# Side-chain swaps in a nanobody against a Cupriavidus protein

The target is a carboxypeptidase regulatory-like domain-containing protein from Cupriavidus, or possibly one domain of it. Its binding site spans several strands and the neighboring loops and helices.

Target sequence: MHDSKVMRTAAAALVLATAPLLHAQALAAHPKPPEIHQSSGVRYVSGGIGREAVRQMQSIAGQFNVRLSFQDPSEGRPVSGVMLILANEKGKRLLRLVTDGPLAYLKLPHGSYYLTVIYQGADHEQWITAEDEPMDLTFLFNLIDLEQYWLQAGTHTPQYPTPT

Starting binder, a 120-residue nanobody: EVQLLESGGGEVQPGGSLRLSCAASGFTISFEHMSWYRQAPGKQREWVSVILMDGSTYYAESVKGRFTISRDNAKNTLYLQMSSLRAEDTAVYYCAKLTGLGRIIVPSYWGQGTLVTVKP

Predicted structure:
Amino acid sequence: MHDSKVMRTAAAALVLATAPLLHAQALAAHPKPPEIHQSSGVRYVSGGIGREAVRQMQSIAGQFNVRLSFQDPSEGRPVSGVMLILANEKGKRLLRLVTDGPLAYLKLPHGSYYLTVIYQGADHEQWITAEDEPMDLTFLFNLIDLEQYWLQAGTHTPQYPTPT
Amino acid sequence: EVQLLESGGGEVQPGGSLRLSCAASGFTISFEHMSWYRQAPGKQREWVSVILMDGSTYYAESVKGRFTISRDNAKNTLYLQMSSLRAEDTAVYYCAKLTGLGRIIVPSYWGQGTLVTVKP
């Protein structure tokens, strides 16, 4: 007797209960919490625009074993729109993510992966190893390349480019 | 062999000051981009400041105006002068040597860190 009432309530109330719970969270909650997604065995989340969003991301950081951050020291706004491409050792693409803020967290099964980071036409690629201990990777964008500057400076006074 | 050794961490009252040092060996710091990062317990390591080969400096917004990165090339030592310290500055602070060409640069070597605690 106890579960047929729950099943009818759960069918309509699952839809209605999730909807009222989501609406109640929206009515009582402050900014939206970060949404954790899953693709090809990878759990992932991105965010961190604003102080509260950073707090929310940091509160869940312990659930993830690869944690990425993106900084552009010359830019006054938080970085977003970074394309991340993750492949396994065999070259199979597991994830393509466009970041929603300066932070992106991944939960990867143990193993080796190939990470590609693309921002404003520049790219960086590296192998990473996912284990239980979190790996924190940071990327600084749009810094001046002094090696290129010295090569250009040969026999004349160089002109430093302005930060963009 | 690249080595980075941070020092100067400790306990400090809110509004106080500390100067962190990072002694580098195995490379010349004036030929590199050098950076400070920090990590609070259970949180992601975050970028704090960078000094480029040409001496240009940049800061995370959360520390701008309160922290100053500098170096002493004769001592091969990187510094972080921290002032107006707040509870949220409590973290292990890391010195990092950066690497990369072009527009994306990443840490390649880390020190072991020095703990800064701002007492409540």
């Amino acid at each position: 007797m106890h579960d047929s009432k729950v099943m009818r309530t759960a069918a309509a109330a699952l839809v209605l209960a999730t909807a009222p719970l989501l609406h109640a969270q929206a009515l009582a909650a402050h900014p939206k919490p970060p949404e954790i997604h899953q693709s090809s065995g990878v759990r992932y989340v991105s965010g961190g625009i604003g102080r509260e969003a950073v707090r929310q991301m940091q509160s869940i950081a312990g659930q993830f074993n690869v944690r990425l951050s993106f900084q552009d020291p010359s830019e006054g706004r938080p970085v977003s729109g970074v394309m991340l491409i993750l492949a396994n050792e065999k070259g199979k693409r597991l994830l393509r993510l466009v970041t929603d803020g300066p932070l992106a967290y991944l939960k990867l099964p143990h193993g080796s992966y190939y990470l590609t980071v693309i921002y404003q036409g520049a790219d960086h690629e590296q192998w990473i190893t996912a284990e239980d201990e979190p790996m924190d990777l940071t990327f600084l964008f749009n810094l001046i390349d002094l090696e290129q500057y010295w090569l250009q400076a040969g026999t004349h006074t160089p002109q430093y480019p302005t930060p963009t | 062999e690249v080595q980075l050794l941070e020092s100067g961490g400790g306990e400090v009252q809110p509004g106080g000051s500390l100067r962190l040092s990072c002694a580098a060996s195995g490379f010349t710091i004036s030929f590199e981009h050098m950076s400070w990062y920090r990590q609070a317990p259970g949180k992601q390591r975050e970028w704090v400041s960078v000094i480029l080969m040409d001496g240009s400096t940049y800061y995370a917004e959360s520390v701008k105006g309160r922290f100053t990165i500098s170096r002493d090339n004769a001592k091969n030592t990187l510094y972080l002068q921290m002032s107006s310290l707040r509870a949220e500055d409590t973290a292990v602070y890391y010195c990092a040597k950066l690497t990369g060409l072009g527009r994306i640069i990443v840490p390649s070597y880390w020190g072991q860190g020095t703990l800064v605690t701002v007492k409540p």

Numbering runs sequentially along each chain, without an antibody numbering scheme. All structures and binding effects here are computed rather than measured, and they could be mistaken.

At the start, the binder's third variable loop, CDR3, pairs its backbone with target Leu140 and Asn142. Its second, CDR2, rests against target Leu143 and Leu146, while the framework forms hydrogen bonds to target residues including Asp136 and Thr138. Each candidate is made from the parent sequence, meaning the best design so far, and is compared with it.

## 1. Position 104

Q: Does swapping binder isoleucine 104 to glutamate weaken binding?

A: Yes, it is predicted to. In CDR3, Ile104 nestles against target Ala122, Asp123, His124, Phe139 and Phe141. With glutamate, no reliable bound arrangement emerges. A negative charge probably fares poorly beside two phenylalanines and an aspartate. The parent sequence stays.

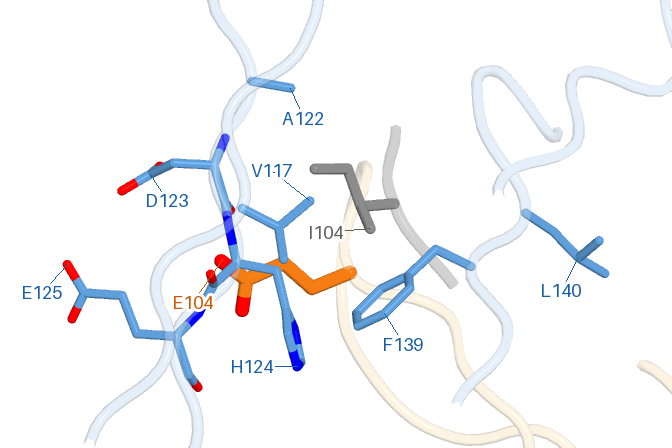
Isoleucine 104 to glutamate, overlaid on the parent pose, with the old side chain gray, the new one orange and target residues, including Asp123, His124 and Phe139, blue. In every panel, a dashed line is a polar contact in that particular model; the text counts only contacts that most of the models share.

## 2. Positions 54 and 98

Q: With aspartate 54 to glutamate and leucine 98 to tyrosine, does the binder hold the target more tightly?

A: Seemingly not; its predicted grip stays similar. In CDR2, Asp54 touches target Leu146 and Tyr160, whereas Glu54 finds no lasting partner. In CDR3, Tyr98 presses on target Leu140, which Leu98 only grazes.

Elsewhere, binder Val50 and Val106 gain contacts with target Leu140 and Leu137, while binder Lys43, Gln44 and Trp47 lose theirs with target Gln58, Leu68 and Gln71, respectively. Gains and losses may cancel, and neither swap is kept.

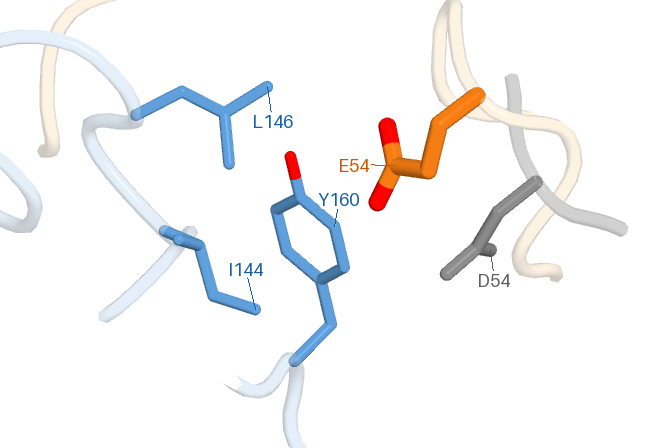
Aspartate 54 to glutamate, with target Ile144, Leu146 and Tyr160.

## 3. Position 104

Q: Does binder isoleucine 104 to arginine weaken or strengthen association with the target?

A: It weakens the modelled association. Isoleucine's fit against target His124, Phe139 and Phe141 gives way to a complex too uncertain to interpret. Since both charges do worse, this spot likely prefers a nonpolar side chain. Ile104 remains.

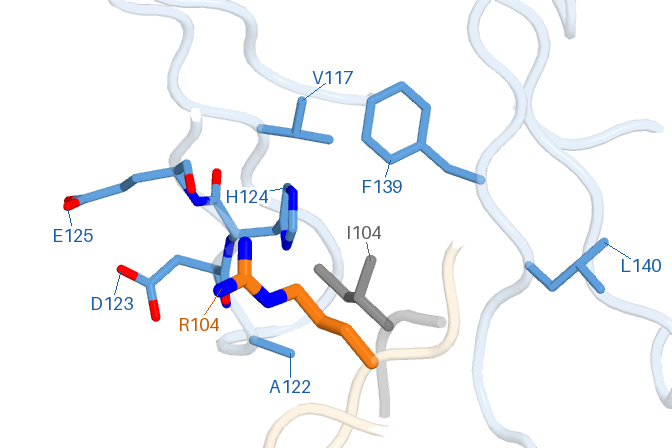
Isoleucine 104 to arginine, overlaid near target Asp123, His124 and Phe139.

## 4. Position 104

Q: Before I put binder isoleucine 104 to proline on the order sheet, does it hurt binding?

A: Yes, predicted binding suffers, and the binder cannot be placed reliably. Proline is uncharged, but its small ring probably cannot fill isoleucine's space against target Phe139 and Phe141. It may also distort the backbone between binder Arg103 and Ile105, both of which pair with the target. The swap is dropped.

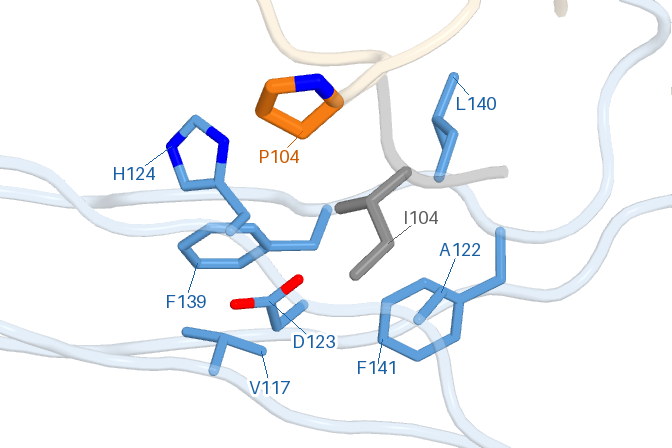
Isoleucine 104 to proline, overlaid near target His124, Phe139 and Phe141.

## 5. Position 105

Q: Does swapping binder isoleucine 105 to proline weaken binding?

A: Yes, in the prediction it does. Ile105 in CDR3 leans on target Leu143 and shares a backbone hydrogen bond with target Leu140. This candidate has no dependable docking position. Proline lacks an amide hydrogen and restricts the backbone, so it plausibly disrupts that pairing. Ile105 stays.

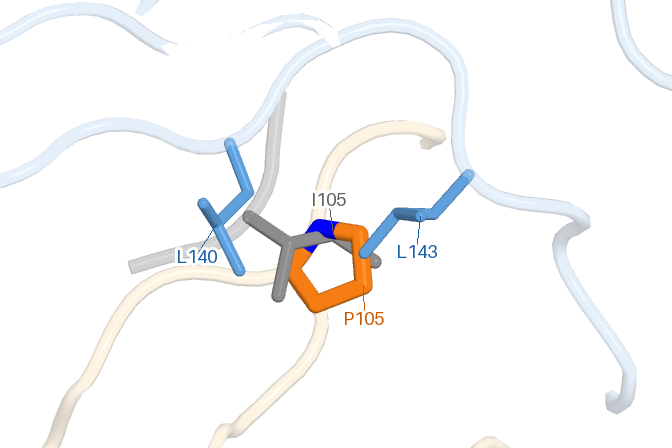
Isoleucine 105 to proline, overlaid near target Leu140 and Leu143.

## 6. Positions 56 and 104

Q: Does a binder carrying serine 56 to arginine and isoleucine 104 to arginine hold on more tightly?

A: Seemingly not; its computed grip loosens. Ser56 in CDR2 has no persistent contact, while Ile104 sits against the target's aromatic patch. Neither arginine can be located with confidence. Arg104 already does worse alone and could explain the result, leaving Arg56's effect unknown. Neither is retained.

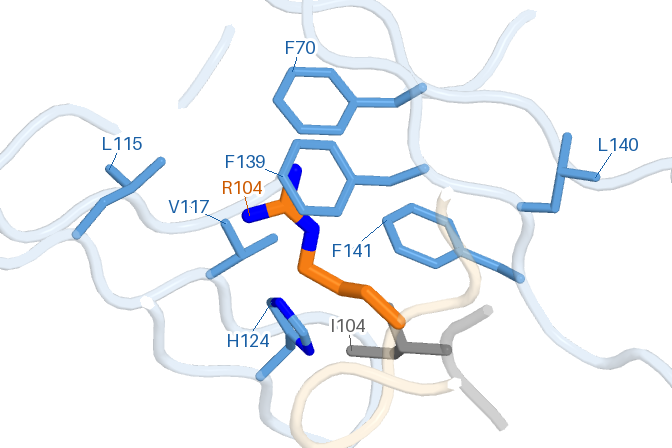
Isoleucine 104 to arginine, overlaid near target His124, Phe139 and Phe141.

## 7. Positions 101 and 105

Q: Do binder leucine 101 to glycine and isoleucine 105 to proline together weaken or strengthen association?

A: They are predicted to weaken it. Leu101 in CDR3 only brushes target Asp145, whereas Ile105 pairs with target Leu140. The new complex is too uncertain to read. Proline's earlier showing makes it a likely cause, but glycine's contribution is unresolved. The parent sequence stands.

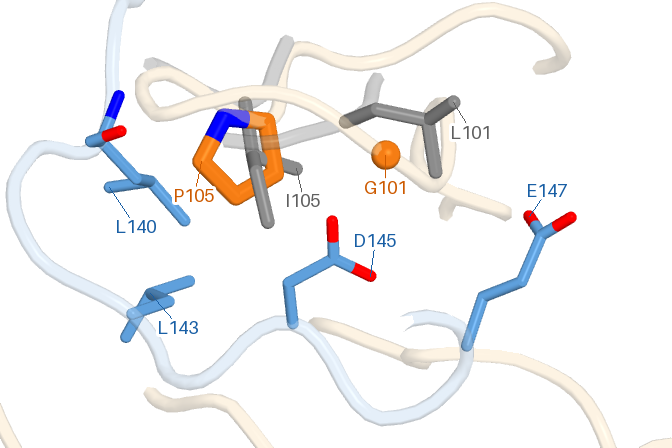
Isoleucine 105 to proline and leucine 101 to glycine, overlaid near target Leu140, Leu143 and Asp145.

## 8. Position 104

Q: Before I order binder isoleucine 104 to asparagine, does it hurt binding?

A: Yes, binding is expected to suffer, and no convincing complex forms in the model. Asparagine is neutral and near isoleucine in size, but offers a polar amide where hydrocarbon meets target Phe139 and Phe141. Together, the swaps here suggest that both nonpolar character and shape matter. Ile104 is kept.

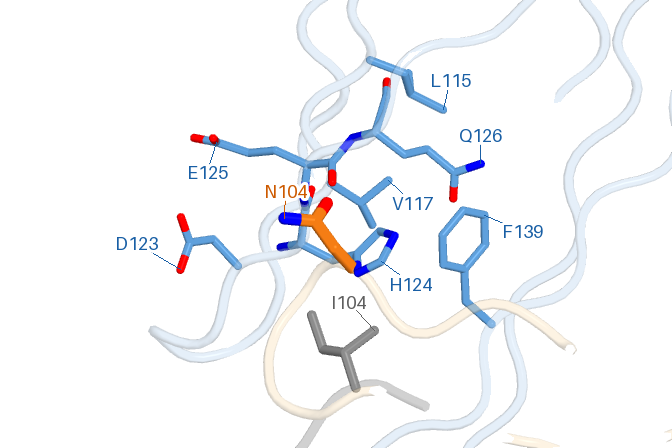
Isoleucine 104 to asparagine, overlaid near target Val117, His124 and Phe139.

## 9. Position 106

Q: Does swapping binder valine 106 to tyrosine weaken binding?

A: No, it greatly strengthens predicted binding. Both side chains meet target His124 and Phe139 from CDR3, but tyrosine's broad ring probably covers these aromatic partners more fully. Binder Val50 and Ile105 also gain packing against target Leu140, suggesting a closer fit nearby. Tyr106 enters the parent sequence.

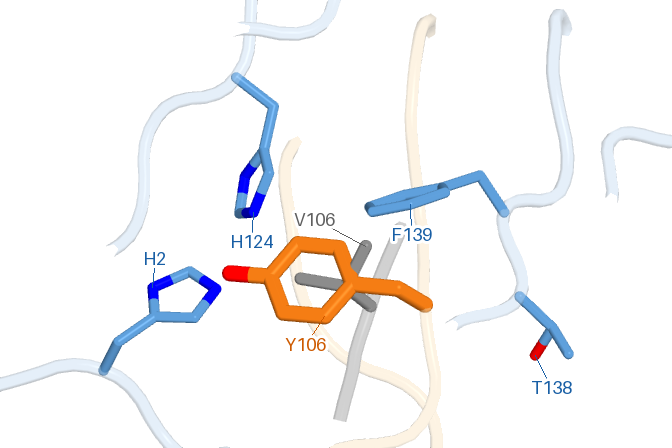
Valine 106 to tyrosine, with target His124, Thr138 and Phe139.

## 10. Position 52

Q: Does the binder with leucine 52 to glutamate hold the target more tightly?

A: Seemingly not; its predicted grip loosens sharply. Leu52 in CDR2 lies against target Leu143, and the glutamate candidate has no trustworthy placement. In this parent sequence, exchanging a leucine pairing for a charge may cost packing without compensation. The swap is set aside.

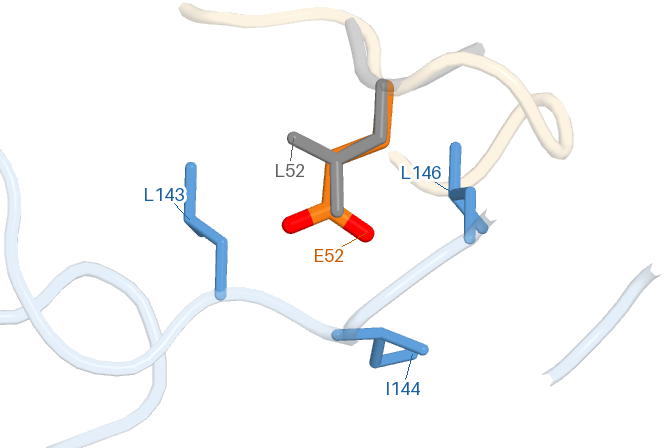
Leucine 52 to glutamate, overlaid near target Leu143, Ile144 and Leu146.

## 11. Position 54

Q: Does binder aspartate 54 to threonine weaken or strengthen association?

A: It does neither appreciably, by the prediction. In the current parent sequence, Asp54 has no stable target partner. Thr54 touches target Asp145 and the binder shifts, without evident benefit. This CDR2 position seems tolerant, and Asp54 stays.

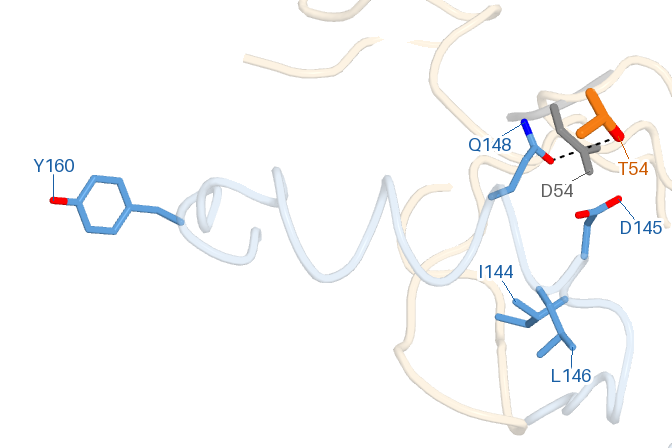
Aspartate 54 to threonine, with target Ile144, Asp145 and Leu146.

## 12. Positions 31 and 52

Q: Before binder phenylalanine 31 to lysine and leucine 52 to glutamate go on the order sheet, does the pair hurt binding?

A: Yes, predicted binding suffers badly. Phe31, in the first variable loop, CDR1, makes no sustained contact, while Leu52 meets target Leu143. With both swapped, the binder's position is uncertain. The result resembles Glu52 alone and says little about lysine. The pair is not carried forward.

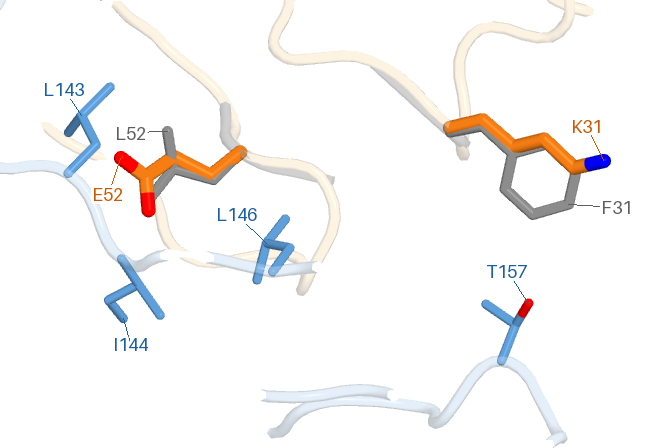
Leucine 52 to glutamate and phenylalanine 31 to lysine, overlaid with target Leu143, Ile144 and Thr157.

## 13. Position 31

Q: Does binder phenylalanine 31 to lysine on its own weaken binding?

A: No, it strengthens modelled binding. Neither residue touches the target consistently, so direct contacts do not explain the gain. The binder settles differently, which may point to an indirect effect. Lys31 joins Tyr106 in the parent sequence.

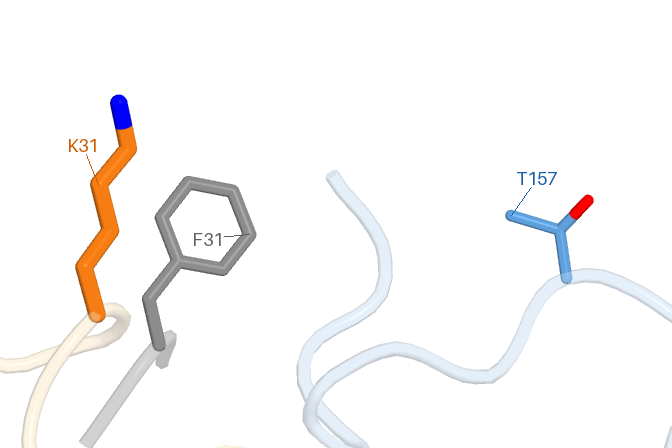
Phenylalanine 31 to lysine, with target Thr157.

## 14. Position 100

Q: Does the binder with glycine 100 to isoleucine hold on more tightly?

A: Seemingly not; its computed grip is much looser. Gly100 in CDR3 has no regular partner, whereas Ile100 reaches target Ile144. The binder moves, its Ile105 also meets Ile144, and its Arg103 loses a hydrogen bond to target Gln120. The loop may need glycine's flexibility or small size more than the added packing. Gly100 remains.

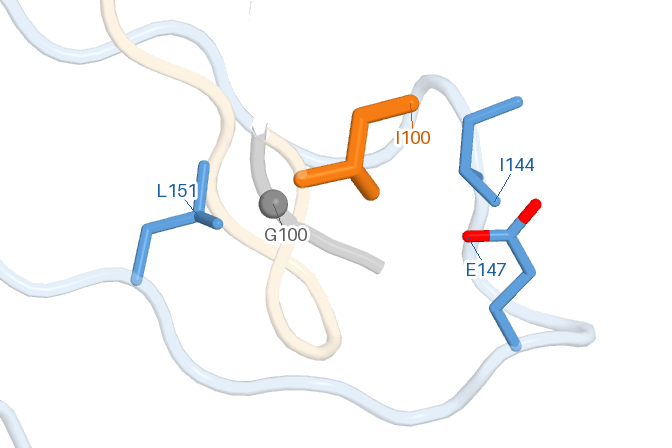
Glycine 100 to isoleucine, with the parent binder overlaid on the new pose near target Ile144, Glu147 and Leu151.

## 15. Positions 52 and 101

Q: Do binder leucine 52 to glutamate and leucine 101 to serine together weaken or strengthen association?

A: They strengthen the predicted association. Glu52 preserves the packing that Leu52 now makes with target Leu143 and Ile144, and adds a hydrogen bond to the Ile144 backbone. Ser101 skims target Asp145, where Leu101 has no settled contact. Binder His33 gains a hydrogen bond to the same Ile144 backbone and packing against target Leu143 and Leu146. Meanwhile, binder Tyr58 leaves target Leu143, and binder Arg103 loses a hydrogen bond to target Asn142, though their backbones stay paired.

This candidate differs from candidate 12 only by Ser101, so serine appears to make Glu52 workable, perhaps by letting the loops settle where glutamate finds a partner. Whether Glu52 itself helps is unknown, because Ser101 is never tried with Leu52. Both swaps enter the parent sequence.

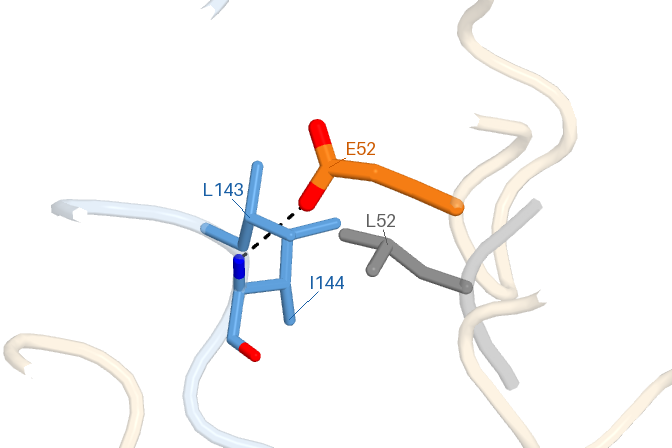
Leucine 52 to glutamate, with target Leu143 and Ile144.

## 16. Position 32

Q: Before I order binder glutamate 32 to tyrosine, does it hurt binding?

A: Yes, binding is predicted to suffer greatly. Glu32 in CDR1 makes only glancing contact with target Leu146, and the tyrosine candidate yields no credible bound structure. So slight a contact does not explain the loss, though the ring might crowd neighboring loops. Glu32 stays.

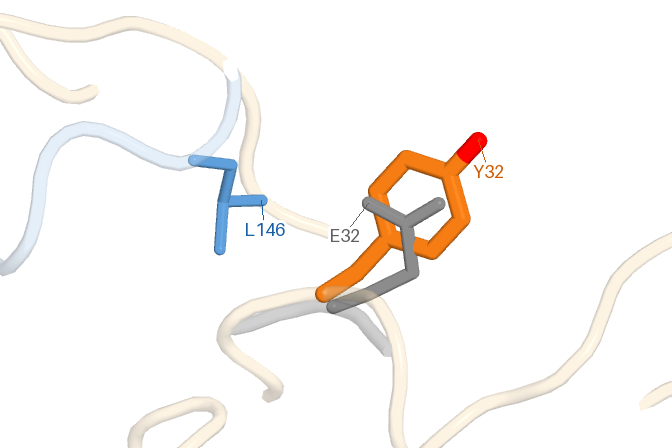
Glutamate 32 to tyrosine, overlaid near target Leu146.

## What this target wants from a binder

The best design is candidate 15, predicted to bind far better than the start. It carries phenylalanine 31 to lysine, leucine 52 to glutamate, leucine 101 to serine and valine 106 to tyrosine.

Final sequence: EVQLLESGGGEVQPGGSLRLSCAASGFTISKEHMSWYRQAPGKQREWVSVIEMDGSTYYAESVKGRFTISRDNAKNTLYLQMSSLRAEDTAVYYCAKLTGSGRIIYPSYWGQGTLVTVKP

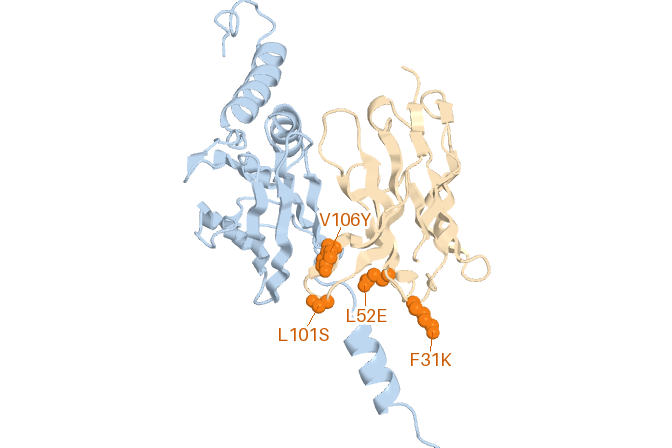
The whole final complex, with the target pale blue, the binder pale orange and side chains that differ from the start as orange spheres.

The predictions favor a CDR3 whose backbone pairs with target Leu140, Asn142 and Leu143. They favor nonpolar isoleucine at binder position 104 against target Phe139 and Phe141, a residue capable of backbone pairing at 105, and aromatic tyrosine at 106 against target His124 and Phe139.

Around this core, the modelled framework holds target Asp136 through Gln39 and Arg45, and covers target Pro73 and Leu140 with Trp47, although no swap tests these contacts. Binder Lys31, His33, Glu52 and Met53 line the target stretch from Leu143 to Trp150. Lysine is preferred to phenylalanine at 31, and position 52 suits leucine, or glutamate when Ser101 accompanies it.

The predictions argue against charged or polar residues at binder position 104, proline at 104 or 105, bulky isoleucine at 100, tyrosine at 32, and glutamate at 52 while Leu101 remains.